Q: How does a small protein hold on to a surface where acidic and basic side chains lie among exposed hydrophobic ones? The target here is a head decoration protein, paired with an 80-residue minibinder.

The target sequence is: MGMYGIETRTYEAKNFFAGDFQTLTETGTAGGELVEHTPVTENSEGKIVAVTAETVANVVGITAAAAAADEPVVYYMTGEFFQEALNMPDGVTAEDIKGPLRKMSIFLRTLN

The starting binder is: GPPLSRRERHVIFERELARSMGVPVTDDMSLEEISDRAYKAHEEYIEKNGGILMDQNGDRYQLLPGEEPSRDMSNYIKVN

The predicted pose of the binder on its target:
Amino acid sequence: MGMYGIETRTYEAKNFFAGDFQTLTETGTAGGELVEHTPVTENSEGKIVAVTAETVANVVGITAAAAAADEPVVYYMTGEFFQEALNMPDGVTAEDIKGPLRKMSIFLRTLN
Amino acid sequence: GPPLSRRERHVIFERELARSMGVPVTDDMSLEEISDRAYKAHEEYIEKNGGILMDQNGDRYQLLPGEEPSRDMSNYIKVN
Repeated sequence: MGMYGIETRTYEAKNFFAGDFQTLTETGTAGGELVEHTPVTENSEGKIVAVTAETVANVVGITAAAAAADEPVVYYMTGEFFQEALNMPDGVTAEDIKGPLRKMSIFLRTLN
Repeated sequence: GPPLSRRERHVIFERELARSMGVPVTDDMSLEEISDRAYKAHEEYIEKNGGILMDQNGDRYQLLPGEEPSRDMSNYIKVN
């Protein structure tokens, strides 16, 4: 990856991490198509799927990269992220998920 | 025996991370209590040091003196 031009989308990468709180990652099996920076949970089959309004309390992490159904997906289990950089599923707000994430040492920050 | 579960690895990681931040972790502390104490220690570090951001390449950026935290890098200088 070159260090010049806009191909790296440098401001997008910097917009995701909100600090240097240490991250722990895990690899699971995607239960459907997932995009990066999505809050995820584990479904009854043990696969990783996007949280819904009904499963927000069971969040297990935030995806680090996109994944197709039944492919490996990497997600963060700890870290410090700007809430504005998350790909929130429909019906899920930062206010709803901030508490569940905090209990895992995933801390959402915002700028006033 | 069986390999460690995701939850077991998370607990081990959290306990070690909190210890590295100076939290006196004990065997009877819950994960929630450990997380709260580690976060508080991290917040104190950020407050004293003006805030550190890290990009996906692992490059670190420190907030310039007297500036407000922001999502863009205009108020920061790369430190390593």

A: It has to cover the hydrophobic patches while accommodating the charges around them. Each trial compares a substituted binder with the baseline, the best design so far. All structures and outcomes are computed predictions, with nothing measured in a lab.

Q: Binder Arg6, in the first helix, lies against target Glu26 and Met77, salt-bridges Glu42 and hydrogen-bonds to Tyr75. Binder His42, in the second helix, meets target Asp20, Phe21 and Glu80. What do Arg6Val and His42Trp together do to binding?

A: They are predicted to impair it. No reliable bound arrangement emerges, so neither substitution can be singled out.

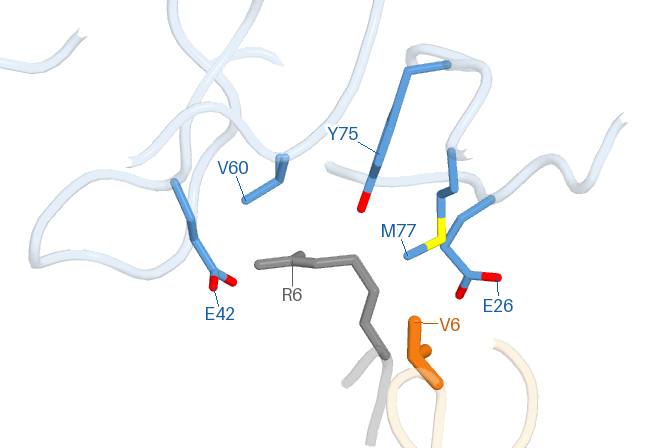
Arg6Val is shown near target Glu26, Glu42 and Tyr75, with the old side chain gray, the new one orange and target residues blue. Here and below, any dashes link polar atoms that lie close in one sampled model; the text goes by what most predictions agree on, which may be fewer bonds.

Q: Binder Leu53, in the first strand, rests on target Ala18 and Phe82, while binder Pro69, in a loop, grazes target Leu111. Could Leu53Phe with Pro69Arg cost some grip?

A: No, the predicted grip stays about the same. Phe53 touches target Gly19, and Arg69 pairs with target Glu80, close to the like-charged Arg109. Contacts lost at target Asp20 may offset that new pairing.

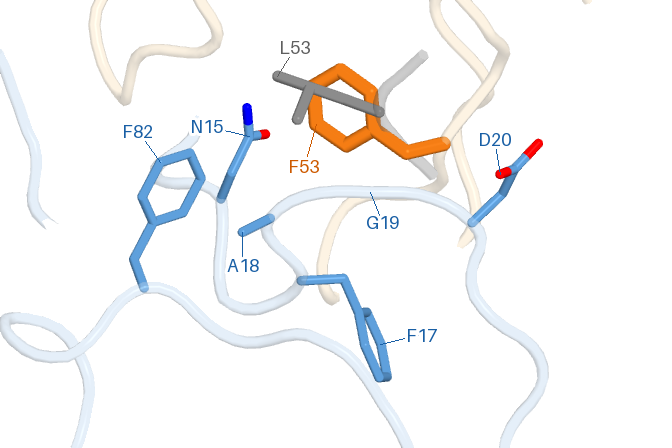
Leu53Phe is shown with target Ala18, Gly19 and Phe82.

Q: Binder Arg9, in the first helix, forms a salt bridge with target Glu26. Tell me if Arg9Ile compromises binding.

A: Yes, predicted binding is compromised, and the binder's placement becomes uncertain. The likely reason is that isoleucine has no charge to offer the glutamate.

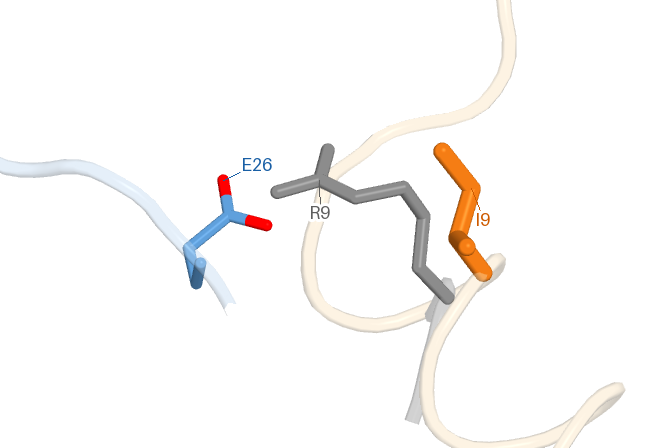
Arg9Ile is shown with target Glu26.

Q: Binder Gln56, in a loop, touches target Phe17, and binder Arg6 reaches target Glu42 and Tyr75. If Arg6Leu and Gln56Val were made, would binding suffer?

A: Yes, it is expected to suffer, with no dependable model of the complex. Leucine cannot make arginine's polar contacts, though Val56 may also contribute.

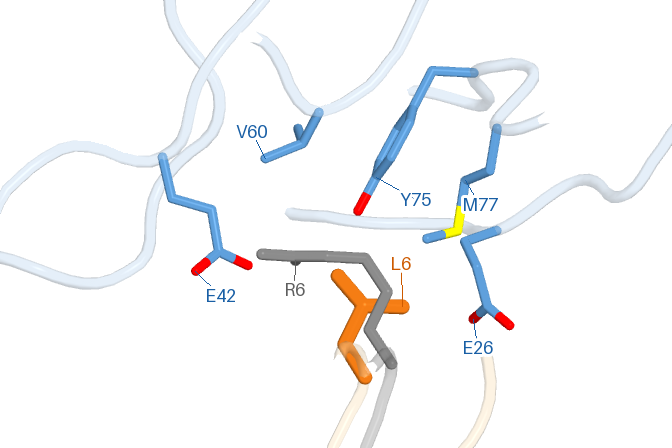
Arg6Leu is shown with target Glu26, Glu42, Tyr75 and Met77.

Q: Binder Met54, in the first strand, brushes target Phe17 and Gly19, and the binder's loop residue Arg71 lies against target Glu84 and Leu111. Is binding worse or better with Met54Ser and Arg71Lys?

A: Neither; predicted binding is about unchanged. Ser54 still brushes target Phe17 and Lys71 keeps target Leu111, suggesting that neither original side chain is essential.

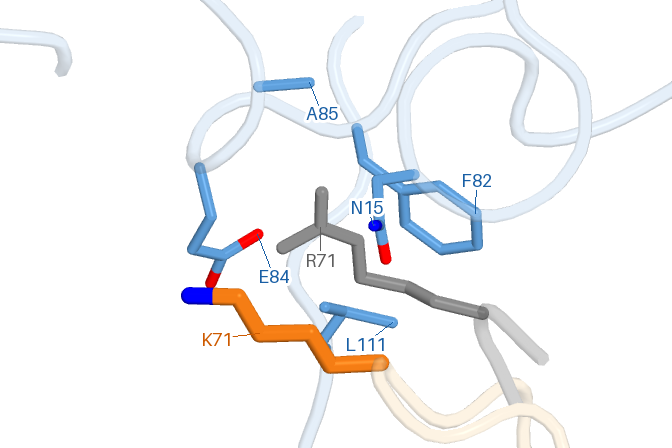
Arg71Lys is shown with target Glu84 and Leu111.

Q: True or false: Arg9Glu, which reverses the charge paired with target Glu26, changes binding very little.

A: False; predicted binding deteriorates. The binder cannot be placed with confidence, but repulsion between two acids is a plausible cause.

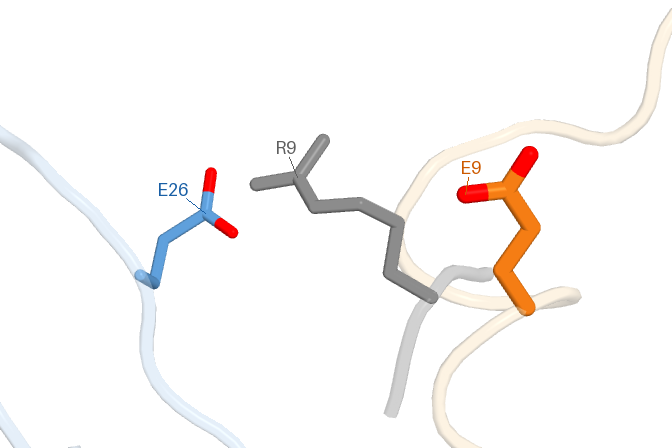
Arg9Glu is shown with target Glu26.

Q: Binder Gly51 sits in a loop and makes no lasting contact with the target. Explain what Gly51Arg does to binding.

A: It greatly enhances predicted binding, and this variant becomes the baseline. Arg51 forms a salt bridge with target Glu80 and lies against target Arg109 despite their like charges. Binder Glu68 now pairs with that same Arg109, so a network of alternating charges probably explains the gain.

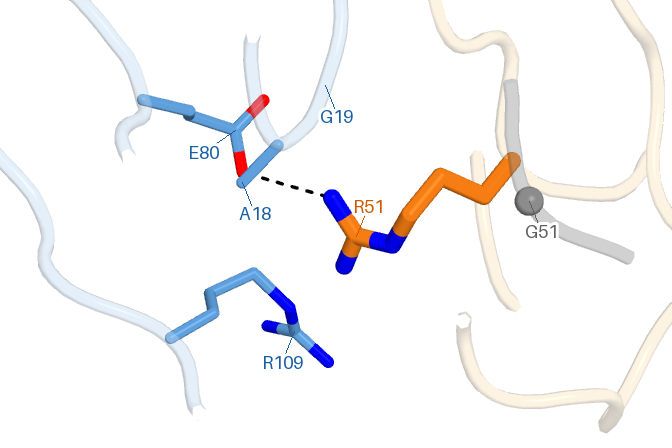
Gly51Arg is shown with target Glu80 and Arg109.

Q: In this baseline, binder Arg6 touches target Glu26, Val60, Tyr75 and Met77 and pairs with Glu42. Could Arg6Leu alone cost some grip?

A: Yes, the modelled grip loosens. Leu6 retains only target Glu26 and Met77, suggesting that hydrophobic contact cannot replace arginine's reach and charge.

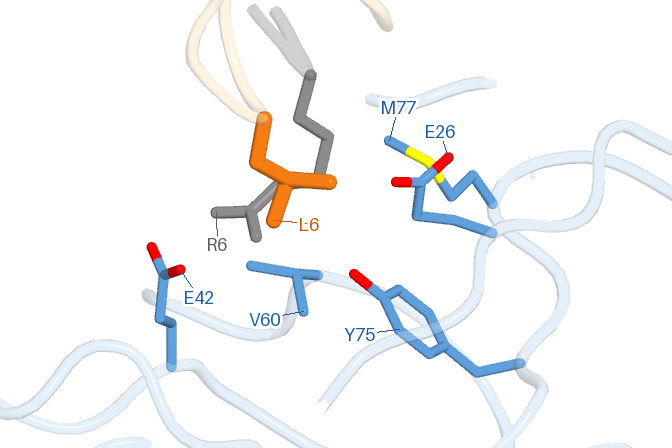
Arg6Leu is shown with target Glu42, Val60, Tyr75 and Met77.

Q: Binder His10, in the first helix, nestles among target Leu24, Met77, Thr78 and Met104, hydrogen-bonding to the Met104 backbone. Binder Asp36, in the second helix, pairs with target Arg102. Tell me if His10Trp with Asp36Phe compromises binding.

A: Yes, predicted binding is severely compromised. Trp10 keeps the hydrogen bond but loses target Thr78, while Phe36 finds no steady partner. Either the larger ring at position 10 or the missing salt bridge could be responsible, or both.

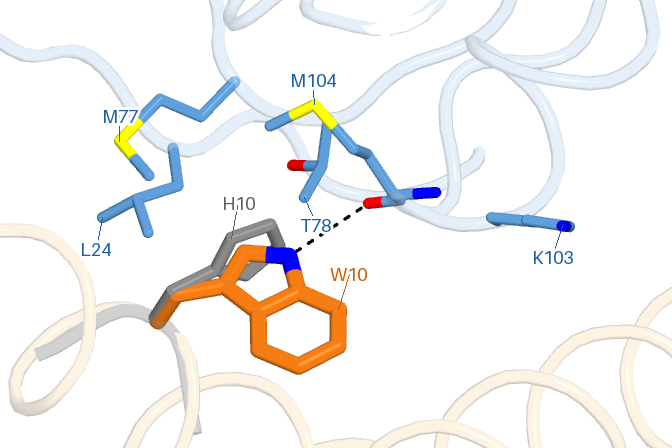
His10Trp is shown with target Leu24, Met77, Thr78 and Met104.

Q: Binder Asp55, in the first strand, touches target Phe16. If Asp55Lys were combined with Asp36Thr, opposite target Arg102, would binding suffer?

A: Yes, it is predicted to suffer. Lys55 hydrogen-bonds to target Asn15, Thr36 has no stable contact, and packing against target Tyr11 is lost. The broken salt bridge is again a suspect, though its effect is not isolated.

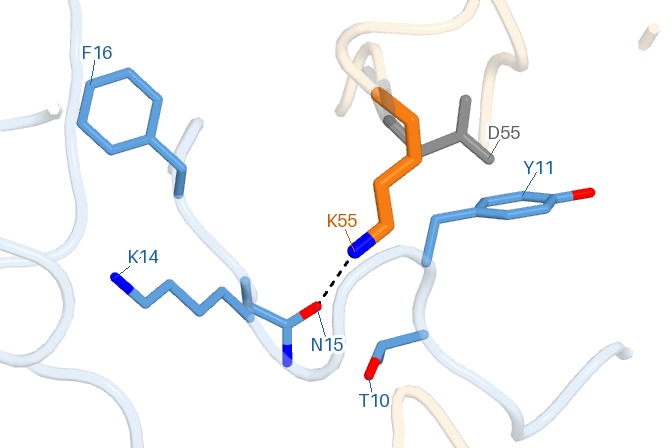
Asp55Lys is shown with target Tyr11, Asn15 and Phe16.

Q: Binder Arg9 still pairs with target Glu26. Now that the binder carries Arg51, is binding worse or better with Arg9Glu?

A: Far worse, by prediction. Glu9 sits close to target Glu26, which supports the idea that an attraction has turned into a repulsion.

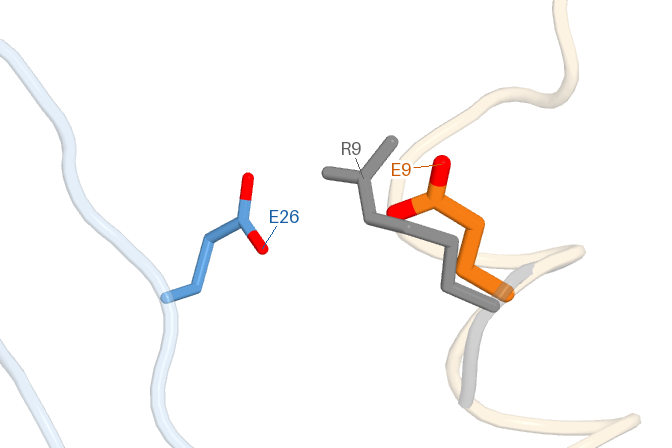
Arg9Glu is shown beside target Glu26.

Q: Binder Arg71 touches target Leu111 and shares a backbone hydrogen bond with target Asn112, while binder Asp55 meets target Phe16. True or false: Asp55Lys with Arg71Glu changes binding very little.

A: False; computed binding deteriorates sharply. Lys55 again bonds to target Asn15, and Glu71 keeps target Leu111 but loses the backbone bond. Binder Glu68 also parts from target Arg109. The charge reversals may shift this loop, but their shares cannot be separated.

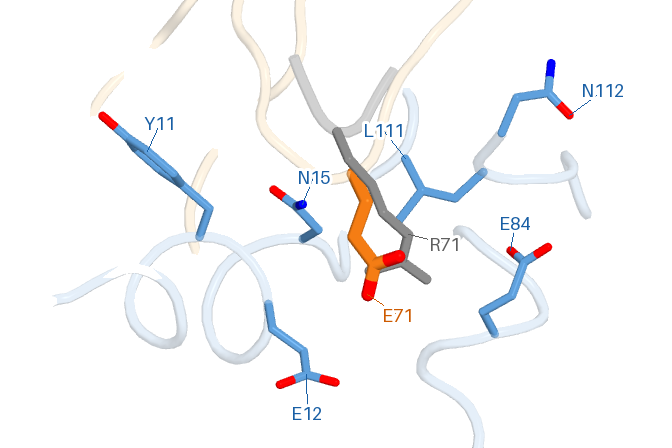
Arg71Glu is shown with target Glu84, Leu111 and Asn112.

Q: Binder Phe13, in the first helix, covers target Gln22, Thr23, Leu24 and Thr78. Explain what Phe13Tyr does to binding.

A: It impairs predicted binding. Tyr13 trades those contacts for target Met77, and binder His10 loses target Leu24. The added hydroxyl probably fits poorly and displaces the ring.

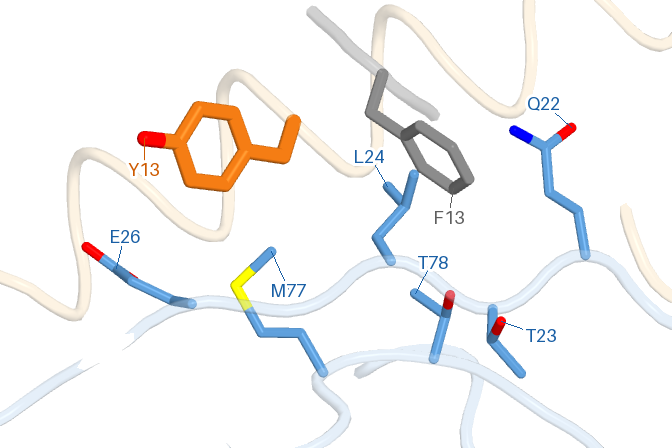
Phe13Tyr is shown with target Gln22, Leu24, Met77 and Thr78.

Q: Binder Glu14, in the first helix, hydrogen-bonds to target Ser105, and binder Gln56 now shares a backbone hydrogen bond with target Asn15. Could Glu14Leu with Gln56Lys cost some grip?

A: No, the predicted grip tightens, and both join the baseline. Leu14 settles against target Thr78 and Ser105. Lys56 salt-bridges target Glu36, touches Phe16, and hydrogen-bonds to His37 and the backbones of Ala13 and Ala64. The benefit could come from the new packing, the new polar contacts, or both.

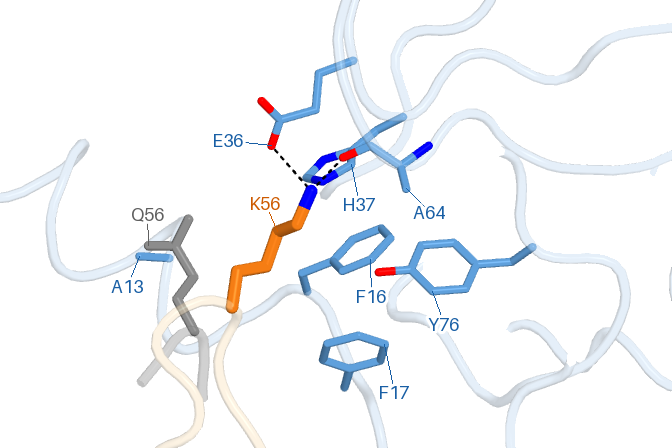
Gln56Lys is shown with target Phe16, Glu36 and His37.

Q: The binder's loop residues Ser70 and Arg71 now only skim target Leu111 and Asn112, with Ser70 also near target Asn15. Tell me if Ser70Asn with Arg71Lys compromises binding.

A: No, predicted binding is about the same, and the baseline stays. Both new side chains remain at the fringe of the interface, which may explain the tolerance.

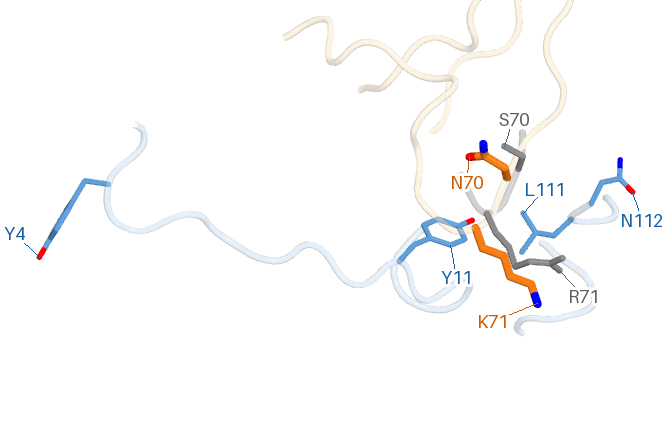
Ser70Asn and Arg71Lys are shown with target Tyr11, Leu111 and Asn112.

Q: In the binder's second helix, Ala38 touches target Phe21 and Ile46 just reaches target Asp20. If Ala38Leu and Ile46Val were made, would binding suffer?

A: No, it is predicted to improve, and both are kept. Leu38 rests on target Phe21, Val46 has no persistent contact, and binder Ser35 and Tyr39 gain packing against target Lys103 and Arg102, respectively. Leucine may cover the aromatic ring more fully, although neither substitution is tested alone.

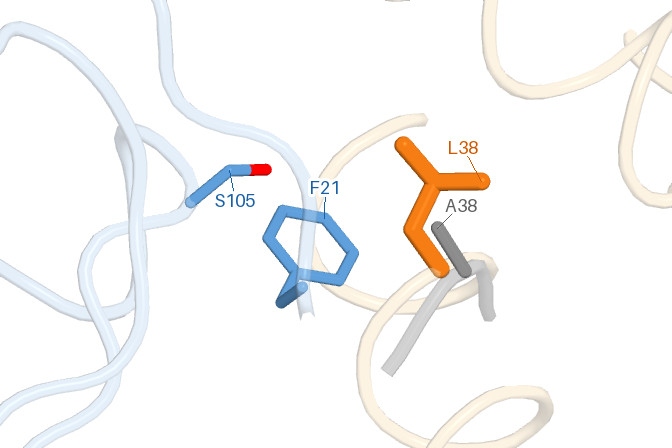
Ala38Leu is shown with target Phe21 and Ser105.

Q: Which design ranks highest overall?

A: The one carrying Glu14Leu, Ala38Leu, Ile46Val, Gly51Arg and Gln56Lys. Its predicted binding is far better than the starting design's, and its interface is modelled with confidence.

Its sequence is: GPPLSRRERHVIFLRELARSMGVPVTDDMSLEEISDRLYKAHEEYVEKNGRILMDKNGDRYQLLPGEEPSRDMSNYIKVN

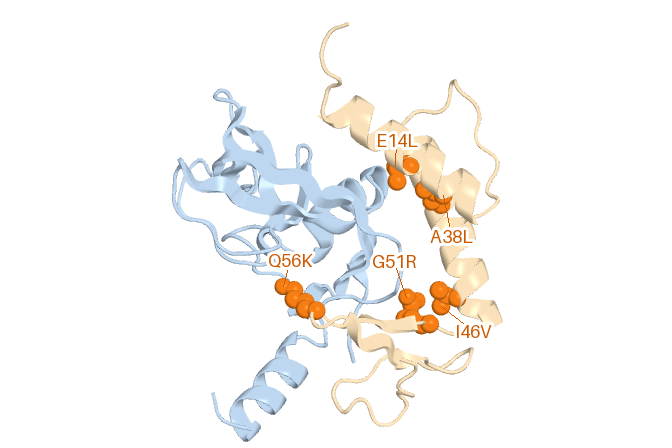
The whole final complex is shown with the target pale blue, the binder pale orange and the side chains that differ from the start as orange spheres.

Q: What does this target want from a binder?

A: The predictions favor long, positive side chains facing its glutamates: binder Arg6 at target Glu42, Arg9 at target Glu26 and Arg51 at target Glu80, each supported by a single substitution. Binder Lys56 at target Glu36 and Asp36 at target Arg102 also match opposite charges, though their evidence comes from paired changes.

Between the charges, the predictions favor close-fitting rings and hydrophobic side chains, most clearly binder Phe13 against target Leu24 and Thr78. The best design also places His10 at target Met77 and Met104, Leu14 at target Ser105, and Leu17 and Leu38 around target Phe21.

They argue against replacing binder Arg6 or Arg9 with a hydrophobic residue, adding a hydroxyl to Phe13, and especially putting an acid at position 9. Tryptophan at 10, loss of the acid at 36, and charge reversals at 55 and 71 fare poorly in the combinations tried, whereas mild changes at binder positions 70 and 71 appear to be tolerated.